# Shaping a minibinder for a Rap1a immunity protein domain

Exposed aromatic rings and charged side chains lie side by side at this site, so a binder must cover greasy surface without stranding polar groups. The target is a Rap1a immunity protein domain-containing protein from unclassified Hydrogenophilales, and the binder is a helical protein of 83 residues. Nothing here is measured: every structure and every effect on binding comes from a model.

Target: MNIIKKTIAAIVIAAASMPTQAEFVTGNQLANDLRERAKYETGNGGLTYGAISSSGFISGVADFANDGKHVCFPEATTSGQVNAVVTKYVLDNPQDWNESAVDLVYMAIREAFPCKKKGAK

Starting binder: SNEERDEILLQQVIFKLQYYSPVAKLQKKEGVPAEEIRARANEKMDKMGKKVSKKSDNPELKAKVKAQFEKLDKEIDEVLKSN

Modelled complex:
Amino acid sequence: MNIIKKTIAAIVIAAASMPTQAEFVTGNQLANDLRERAKYETGNGGLTYGAISSSGFISGVADFANDGKHVCFPEATTSGQVNAVVTKYVLDNPQDWNESAVDLVYMAIREAFPCKKKGAK
Amino acid sequence: SNEERDEILLQQVIFKLQYYSPVAKLQKKEGVPAEEIRARANEKMDKMGKKVSKKSDNPELKAKVKAQFEKLDKEIDEVLKSN
């Protein structure tokens, strides 16, 4: 019986084809994906493709953005912490969901992880 | 299996790299010097290639990853050429 295998293969192919065109995804789609991830993390939902893709998206943006000059991650910063910070920023600012998802993630990271000038004076 | 591992590694590379050039474009718009953007892209590709090589000896995977790096390299060139 190959119907189930054919269906699974078609879903995998479609998913692999779709993500590359989503580079201009708006904050609306990102917010949806982040809510699904939050449900998964609290045991209130399963792990969805959107939750996985949003984690990869945030990680990729953060990885390139963290240049030690304009963005400075503290030594113990984890990918989970970055995802939580970005998630809070995006979900707290629904007025910005019409903006590009890349812009929102970058702004969240810039705001949360600025490079410090000097010690406390 | 090894084949499943290699496919996951490739998907992770593709997924991460597709977001580097959009961020590079934002950094250029903010006035980050072109040579800093290029150097960072090169550093990231080098580190990623080493990570993949530690996990897999598969030459087909290495060729596919190299093709992704060449794609990013061209994308960064296009970002830095505009203005």
């Amino acid at each position: 019986m190959n119907i189930i295998k054919k269906t699974i293969a078609a879903i995998v192919i479609a998913a692999a084809s779709m993500p590359t065109q989503a580079e201009f995804v708006t904050g609306n789609q990102l917010a949806n994906d982040l809510r699904e991830r939050a449900k998964y993390e609290t045991g209130n939902g399963g792990l969805t493709y959107g939750a996985i893709s949003s984690s990869g998206f945030i990680s990729g943006v953060a990885d390139f953005a963290n240049d030690g000059k304009h963005v400075c991650f503290p030594e113990a910063t984890t990918s989970g912490q970055v995802n939580a910070v970005v998630t809070k920023y995006v979900l707290d600012n629904p007025q910005d969901w019409n903006e590009s998802a890349v812009d929102l993630v970058y702004m969240a990271i810039r705001e949360a992880f600025p490079c410090k000038k000097k010690g406390a004076k | 299996s090894n084949e499943e591992r290699d496919e996951i590694l490739l998907q992770q590379v593709i997924f991460k790299l597709q977001y580097y050039s959009p961020v590079a474009k934002l950094q250029k718009k903010e006035g980050v010097p072109a040579e800093e953007i290029r150097a960072r892209a090169n550093e990231k590709m080098d580190k990623m290639g080493k990570k993949v090589s530690k996990k897999s000896d598969n030459p087909e995977l290495k060729a596919k990853v190299k093709a992704q790096f060449e794609k990013l390299d061209k994308e960064i060139d296009e970002v830095l050429k505009s203005n």

Each variant is made from the template, the best design so far, and compared with it. Residues are the binder's unless marked as the target's.

## Variant 1

How should glutamine 18 to valine with lysine 81 to alanine rank against the template? About level in predicted binding, so the template stays. Gln18, in helix 1, only grazes target Pro19, and Val18 makes no lasting contact. Position 81, in helix 3, makes none either way.

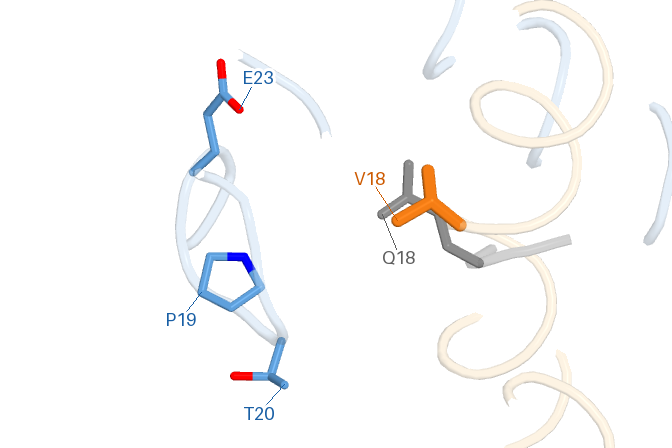
Glutamine 18 to valine near target Pro19, Thr20 and Glu23, with the old side chain gray, the new orange and target residues blue. Throughout, dashed lines are the polar contacts of just the one model drawn; the text follows the consensus of the predictions, so the two can differ.

## Variant 2

Are tyrosine 20 to alanine and valine 23 to alanine bad news for binding? Yes, the prediction is far worse, and both are dropped. In helix 1, Tyr20 hydrogen-bonds to target Asp63 and leans on target Phe64, while Val23 nestles among target Val61, Phe64, Ala65 and Tyr106. The variant cannot be placed reliably, perhaps because two methyl groups leave this patch underfilled.

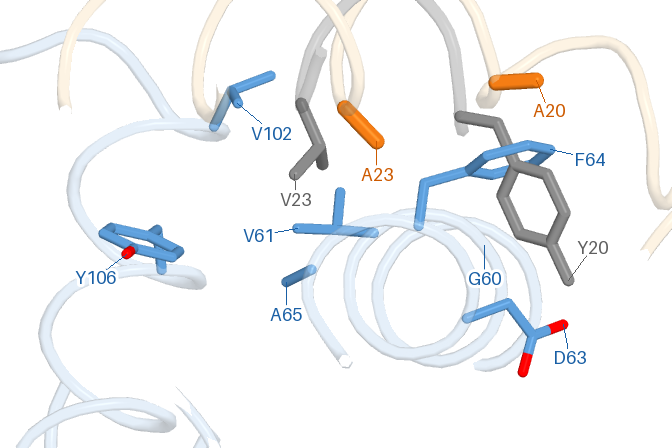
Tyrosine 20 and valine 23 to alanine, near target Val61, Asp63, Phe64 and Tyr106.

## Variant 3

True or false: with tyrosine 19 to leucine, the binder holds less well? False; it is predicted to bind far better and becomes the template. Tyr19, in helix 1, touches target Phe57, while Leu19 also reaches target Gly60. Glycine leaves backbone exposed, and a purely nonpolar side chain probably covers it more comfortably than one carrying a hydroxyl.

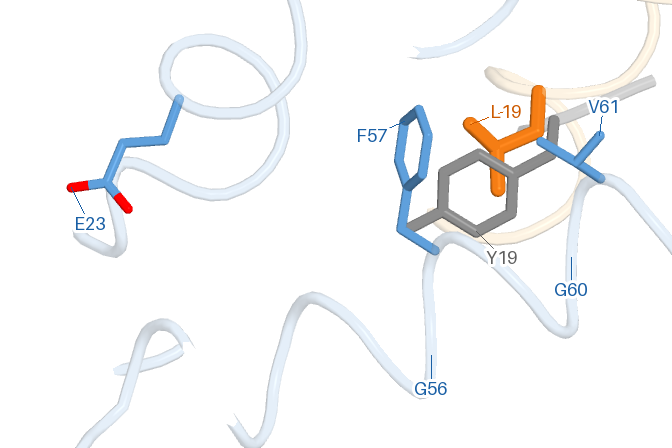
Tyrosine 19 to leucine, near target Phe57 and Gly60.

## Variant 4

How do valine 32 to alanine and lysine 44 to phenylalanine alter the interaction? The modelled interaction is diminished, so neither is kept. Shortening loop residue Val32 loses target His70. In helix 2, Phe44 still touches target Phe64 but cannot replace the lysine's salt bridge to target Asp63. That carboxylate also loses its hydrogen bond from Tyr20, which may add to the cost.

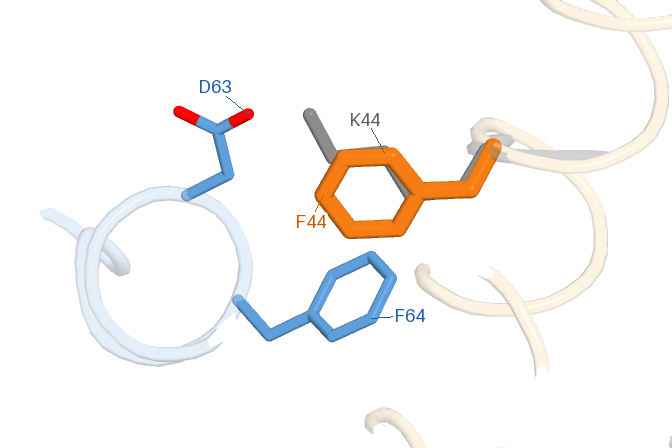
Lysine 44 to phenylalanine by target Asp63 and Phe64, with the old binder laid onto the new pose.

## Variant 5

Where does isoleucine 8 to arginine with glutamine 18 to asparagine rank? About level in predicted binding, leaving the template unchanged. Position 8, in helix 1, makes no lasting contact either way. The shorter Asn18 gives up target Gln21, and Glu30 loses target Tyr106, at little apparent cost.

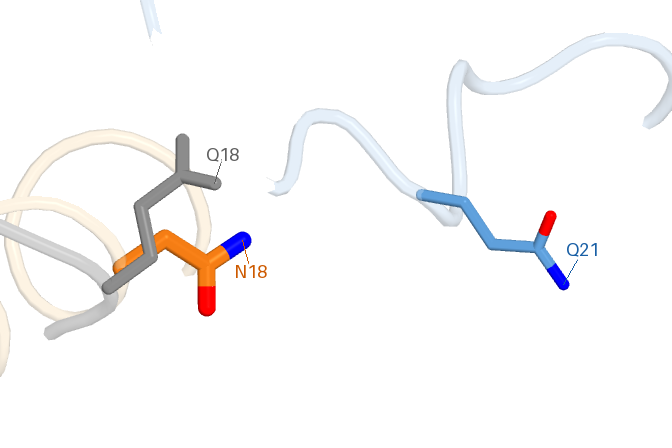
Glutamine 18 to asparagine, near target Gln21.

## Variant 6

Do isoleucine 14 to threonine and phenylalanine 15 to lysine spell trouble? No, predicted binding improves, and this becomes the template. Both lie in helix 1, where position 14 stays clear of the target. Phe15 rests against target Gly56, whereas Lys15 merely brushes target Tyr49. These contacts do not explain the gain.

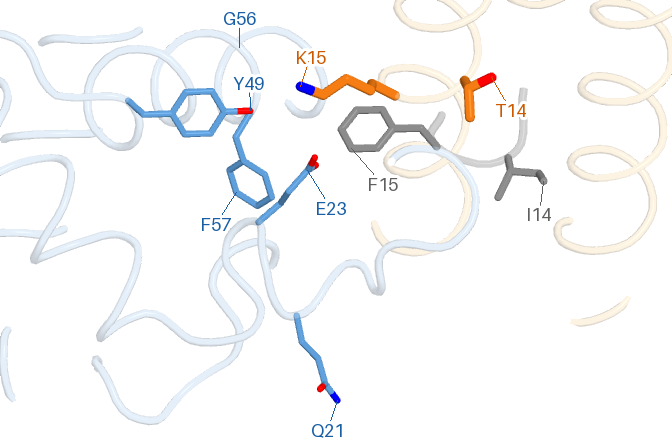
Isoleucine 14 to threonine and phenylalanine 15 to lysine, near target Tyr49 and Gly56.

## Variant 7

True or false: leucine 19 to phenylalanine with glutamate 30 to aspartate weakens binding? False; the model favors it, and both are carried forward. Phe19 keeps target Phe57 and Gly60 and adds target Ala22 and Val61, while Gln18 now hydrogen-bonds to the backbone of target Ala22. Asp30, in helix 1, preserves the hydrogen bond to target Tyr106 and salt bridge to target Arg110. Fuller nonpolar coverage is a plausible cause, though neither substitution is tested alone.

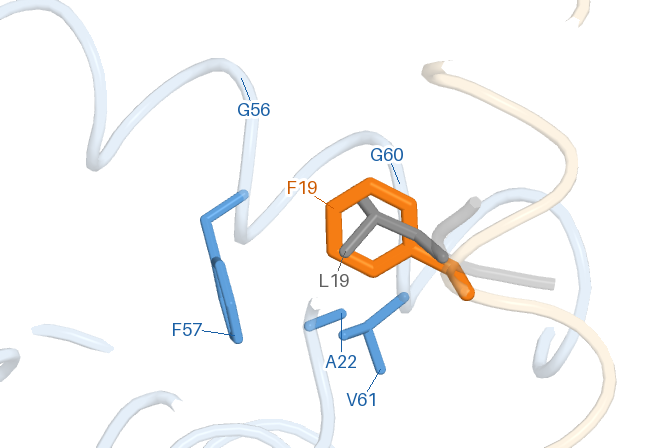
Leucine 19 to phenylalanine, near target Ala22, Phe57, Gly60 and Val61.

## Variant 8

What do proline 22 to glutamate and lysine 25 to asparagine do to the interaction? They greatly diminish it in the model and are discarded. Pro22, in helix 1, touches target Glu23 and Val102; Glu22 keeps only the valine. Asn25 loses the lysine's faint contact with target Glu23, and Gln18 and Phe19 leave target Ala22. Adding an acid and removing a base near a target glutamate may be unfavorable.

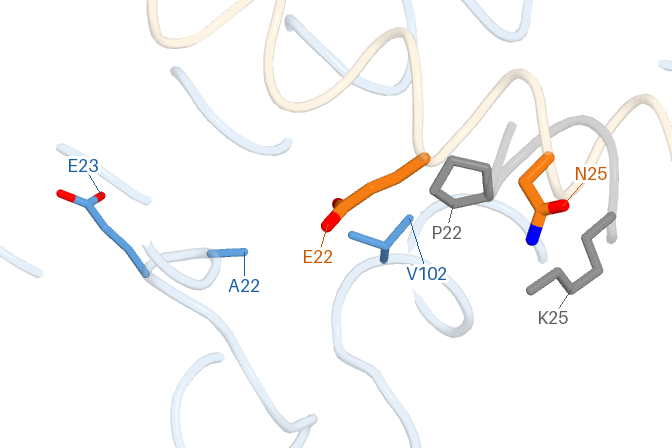
Proline 22 to glutamate and lysine 25 to asparagine, near target Ala22, Glu23 and Val102.

## Variant 9

How does glutamine 18 to methionine with leucine 26 to tyrosine rank? Far below the template in predicted binding, so it is set aside. Methionine cannot reproduce the side-chain hydrogen bonding of Gln18. Leu26, in helix 1, fits against target Val102, Asp103 and Tyr106, where a tyrosine might be too bulky. With no dependable pose for the variant, both ideas remain guesses.

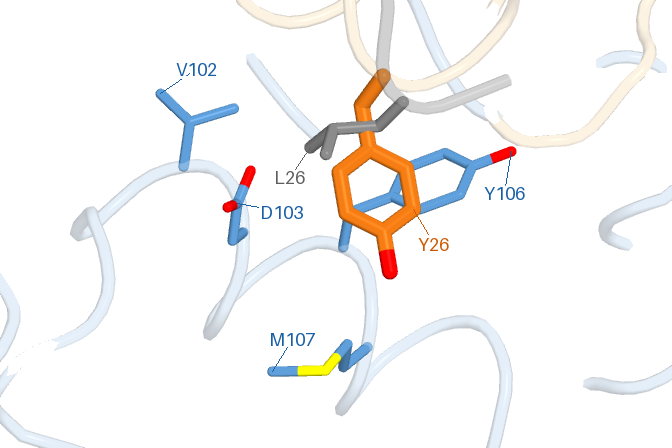
Leucine 26 to tyrosine, near target Val102, Asp103 and Tyr106.

## Variant 10

Are phenylalanine 19 to valine and tyrosine 20 to histidine bad for binding? Yes, the prediction is much poorer, and the template stands. Val19 no longer reaches target Ala22, and His20 keeps target Phe64 but loses the hydrogen bond to target Asp63. The binder shifts, perhaps because both side chains are shorter.

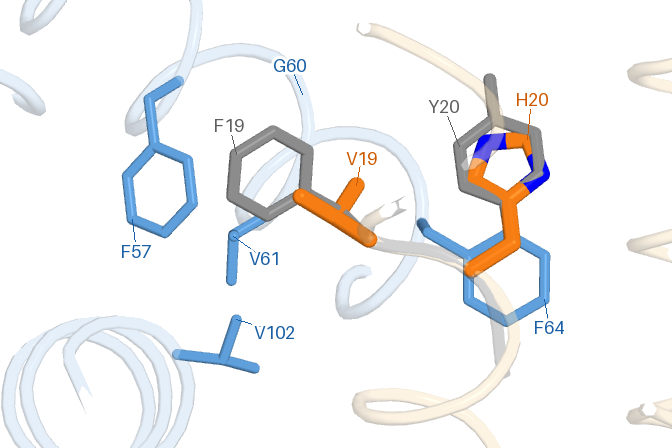
Phenylalanine 19 to valine and tyrosine 20 to histidine by target Phe57, Val61 and Phe64, with the old binder laid onto the new pose.

## Variant 11

True or false: leucine 26 to serine with isoleucine 37 to leucine loosens the binder's hold? False; predicted binding is about the same, and the template stays. Ser26 loses target Val102 but keeps target Tyr106 and hydrogen-bonds to target Asp103. New polar contacts may offset the losses, which include the bond from Tyr20 to target Asp63. Position 37, in helix 2, only skims target Phe64 either way.

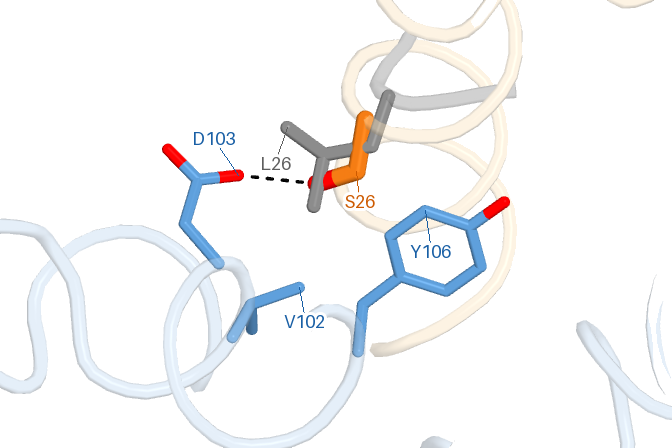
Leucine 26 to serine, near target Val102, Asp103 and Tyr106.

## Variant 12

How does glutamate 7 to aspartate alter the interaction? It leaves the modelled interaction essentially unaltered and is not adopted. This helix 1 position keeps its charge and has no lasting target contact before or after.

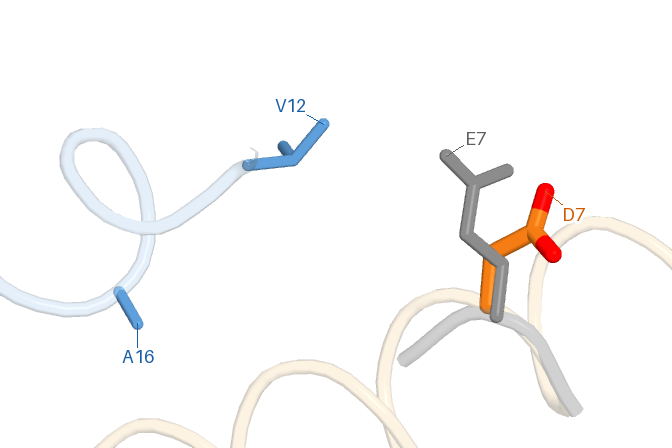
Glutamate 7 to aspartate, shown with target Val12 and Ala16.

## Variant 13

Where does glutamine 18 to leucine with aspartate 30 to glutamate rank? Far below the template in the prediction, so neither is kept. Leu18 loses target Ala22, hydrogen bond included. Glu30 retains the salt bridge to target Arg110 but leaves target Tyr106. Earlier templates reach that tyrosine with glutamate, so length alone is an incomplete explanation.

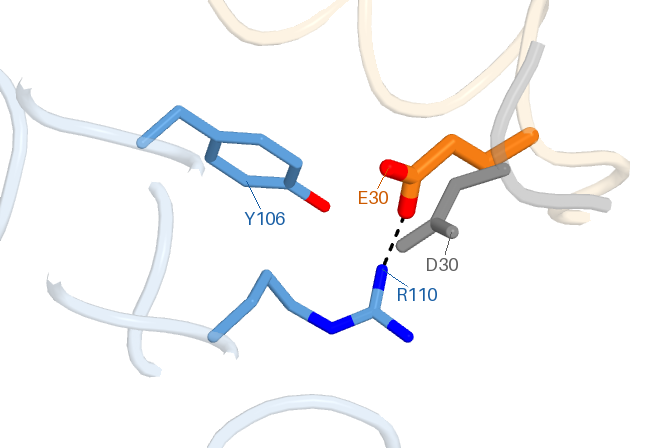
Aspartate 30 to glutamate, near target Tyr106 and Arg110.

## Variant 14

Do glutamine 27 to valine and glutamate 36 to histidine hurt binding? Yes, severely in the model, and both are dropped. Gln27, in helix 1, spans target Phe64 and Tyr106; Val27 reaches only the tyrosine. In helix 2, His36 trades a hydrogen bond to target His70 for bonds to the backbone of target Phe64 and Asn66. Although this removes a negative charge near target Asp67, the binder shifts, and the loosened contacts of Gln18 and Phe19 may outweigh that relief.

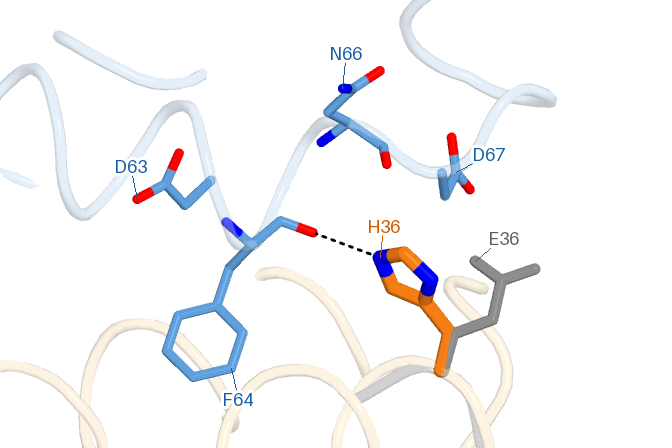
Glutamate 36 to histidine by target Phe64, Asn66 and Asp67, with the old binder laid onto the new pose.

## Variant 15

True or false: phenylalanine 19 to tyrosine weakens binding? True; it is predicted to bind far less well, and Phe19 stays. The ring keeps target Phe57 and Gly60 but loses target Ala22 and Val61 as the binder shifts. Only a hydroxyl is added, suggesting that this spot lacks room or a polar partner for it.

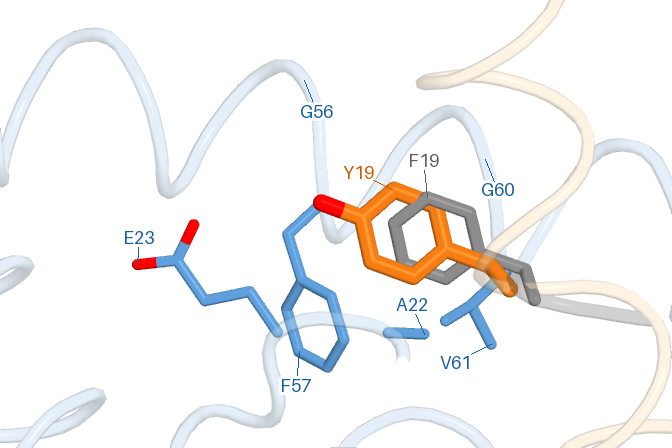
Phenylalanine 19 to tyrosine, near target Ala22, Phe57, Gly60 and Val61.

## Variant 16

How do phenylalanine 19 to histidine and glutamine 27 to arginine affect the interaction? It is sharply diminished in the model, so the template stands. The smaller, more polar His19 loses target Ala22 and Val61. Arg27 gains a salt bridge to target Asp67 but leaves target Phe64. The new charge pair apparently cannot repay the lost packing.

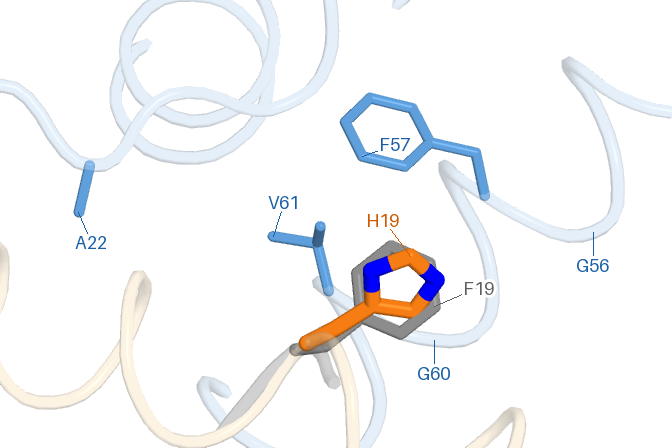
Phenylalanine 19 to histidine, near target Ala22, Phe57, Gly60 and Val61.

## Variant 17

How does valine 23 to alanine with glutamate 36 to aspartate rank? Far below the template in predicted binding, and it is discarded. Ala23 keeps target Val61 and Phe64 but loses target Ala65 and Tyr106, probably leaving a gap. Asp36 swaps the hydrogen bond to target His70 for a salt bridge to target Lys69, and Gln18 leaves target Ala22.

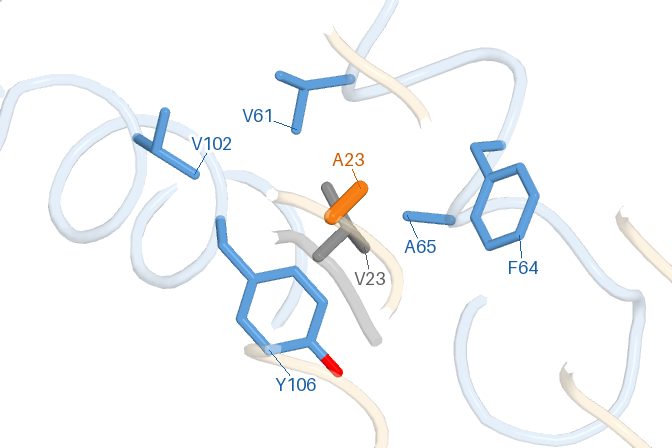
Valine 23 to alanine, near target Val61, Phe64, Ala65 and Tyr106.

## What this target wants

The best design is variant 7, which carries Thr14, Lys15, Phe19 and Asp30. It has a confidently modelled interface and is predicted to bind far better than the starting binder.

Final binder: SNEERDEILLQQVTKKLQFYSPVAKLQKKDGVPAEEIRARANEKMDKMGKKVSKKSDNPELKAKVKAQFEKLDKEIDEVLKSN

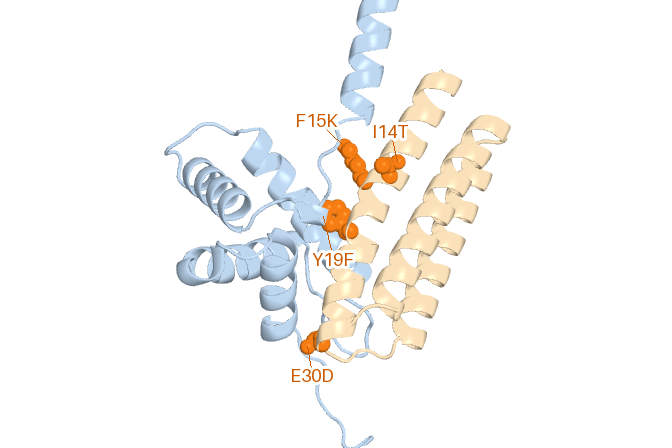
The final complex, with the target pale blue, the binder pale orange and side chains that differ from the start as orange spheres.

The predictions favor a nonpolar center on helix 1. The clearest evidence is at position 19, where leucine and phenylalanine each beat tyrosine over target Phe57 and Gly60. The best design also places Pro22 against target Val102, Val23 between target Phe64 and Tyr106, and Tyr20 and Gln27 against target Phe64. Position 26 appears to accept leucine or serine.

Around that center, the predictions favor matched polar partners: Gln18 for the backbone of target Ala22, Asp30 for target Tyr106 and Arg110, and Lys44 for target Asp63. Arg40 hydrogen-bonds to the target backbone, although no variant tests it.

They argue against polar rings at 19, an acid at 22, shrinking 20 or 23, and trading central packing for a salt bridge at the edge. Most of these warnings come from paired substitutions, so they are less certain than the warning against tyrosine at 19.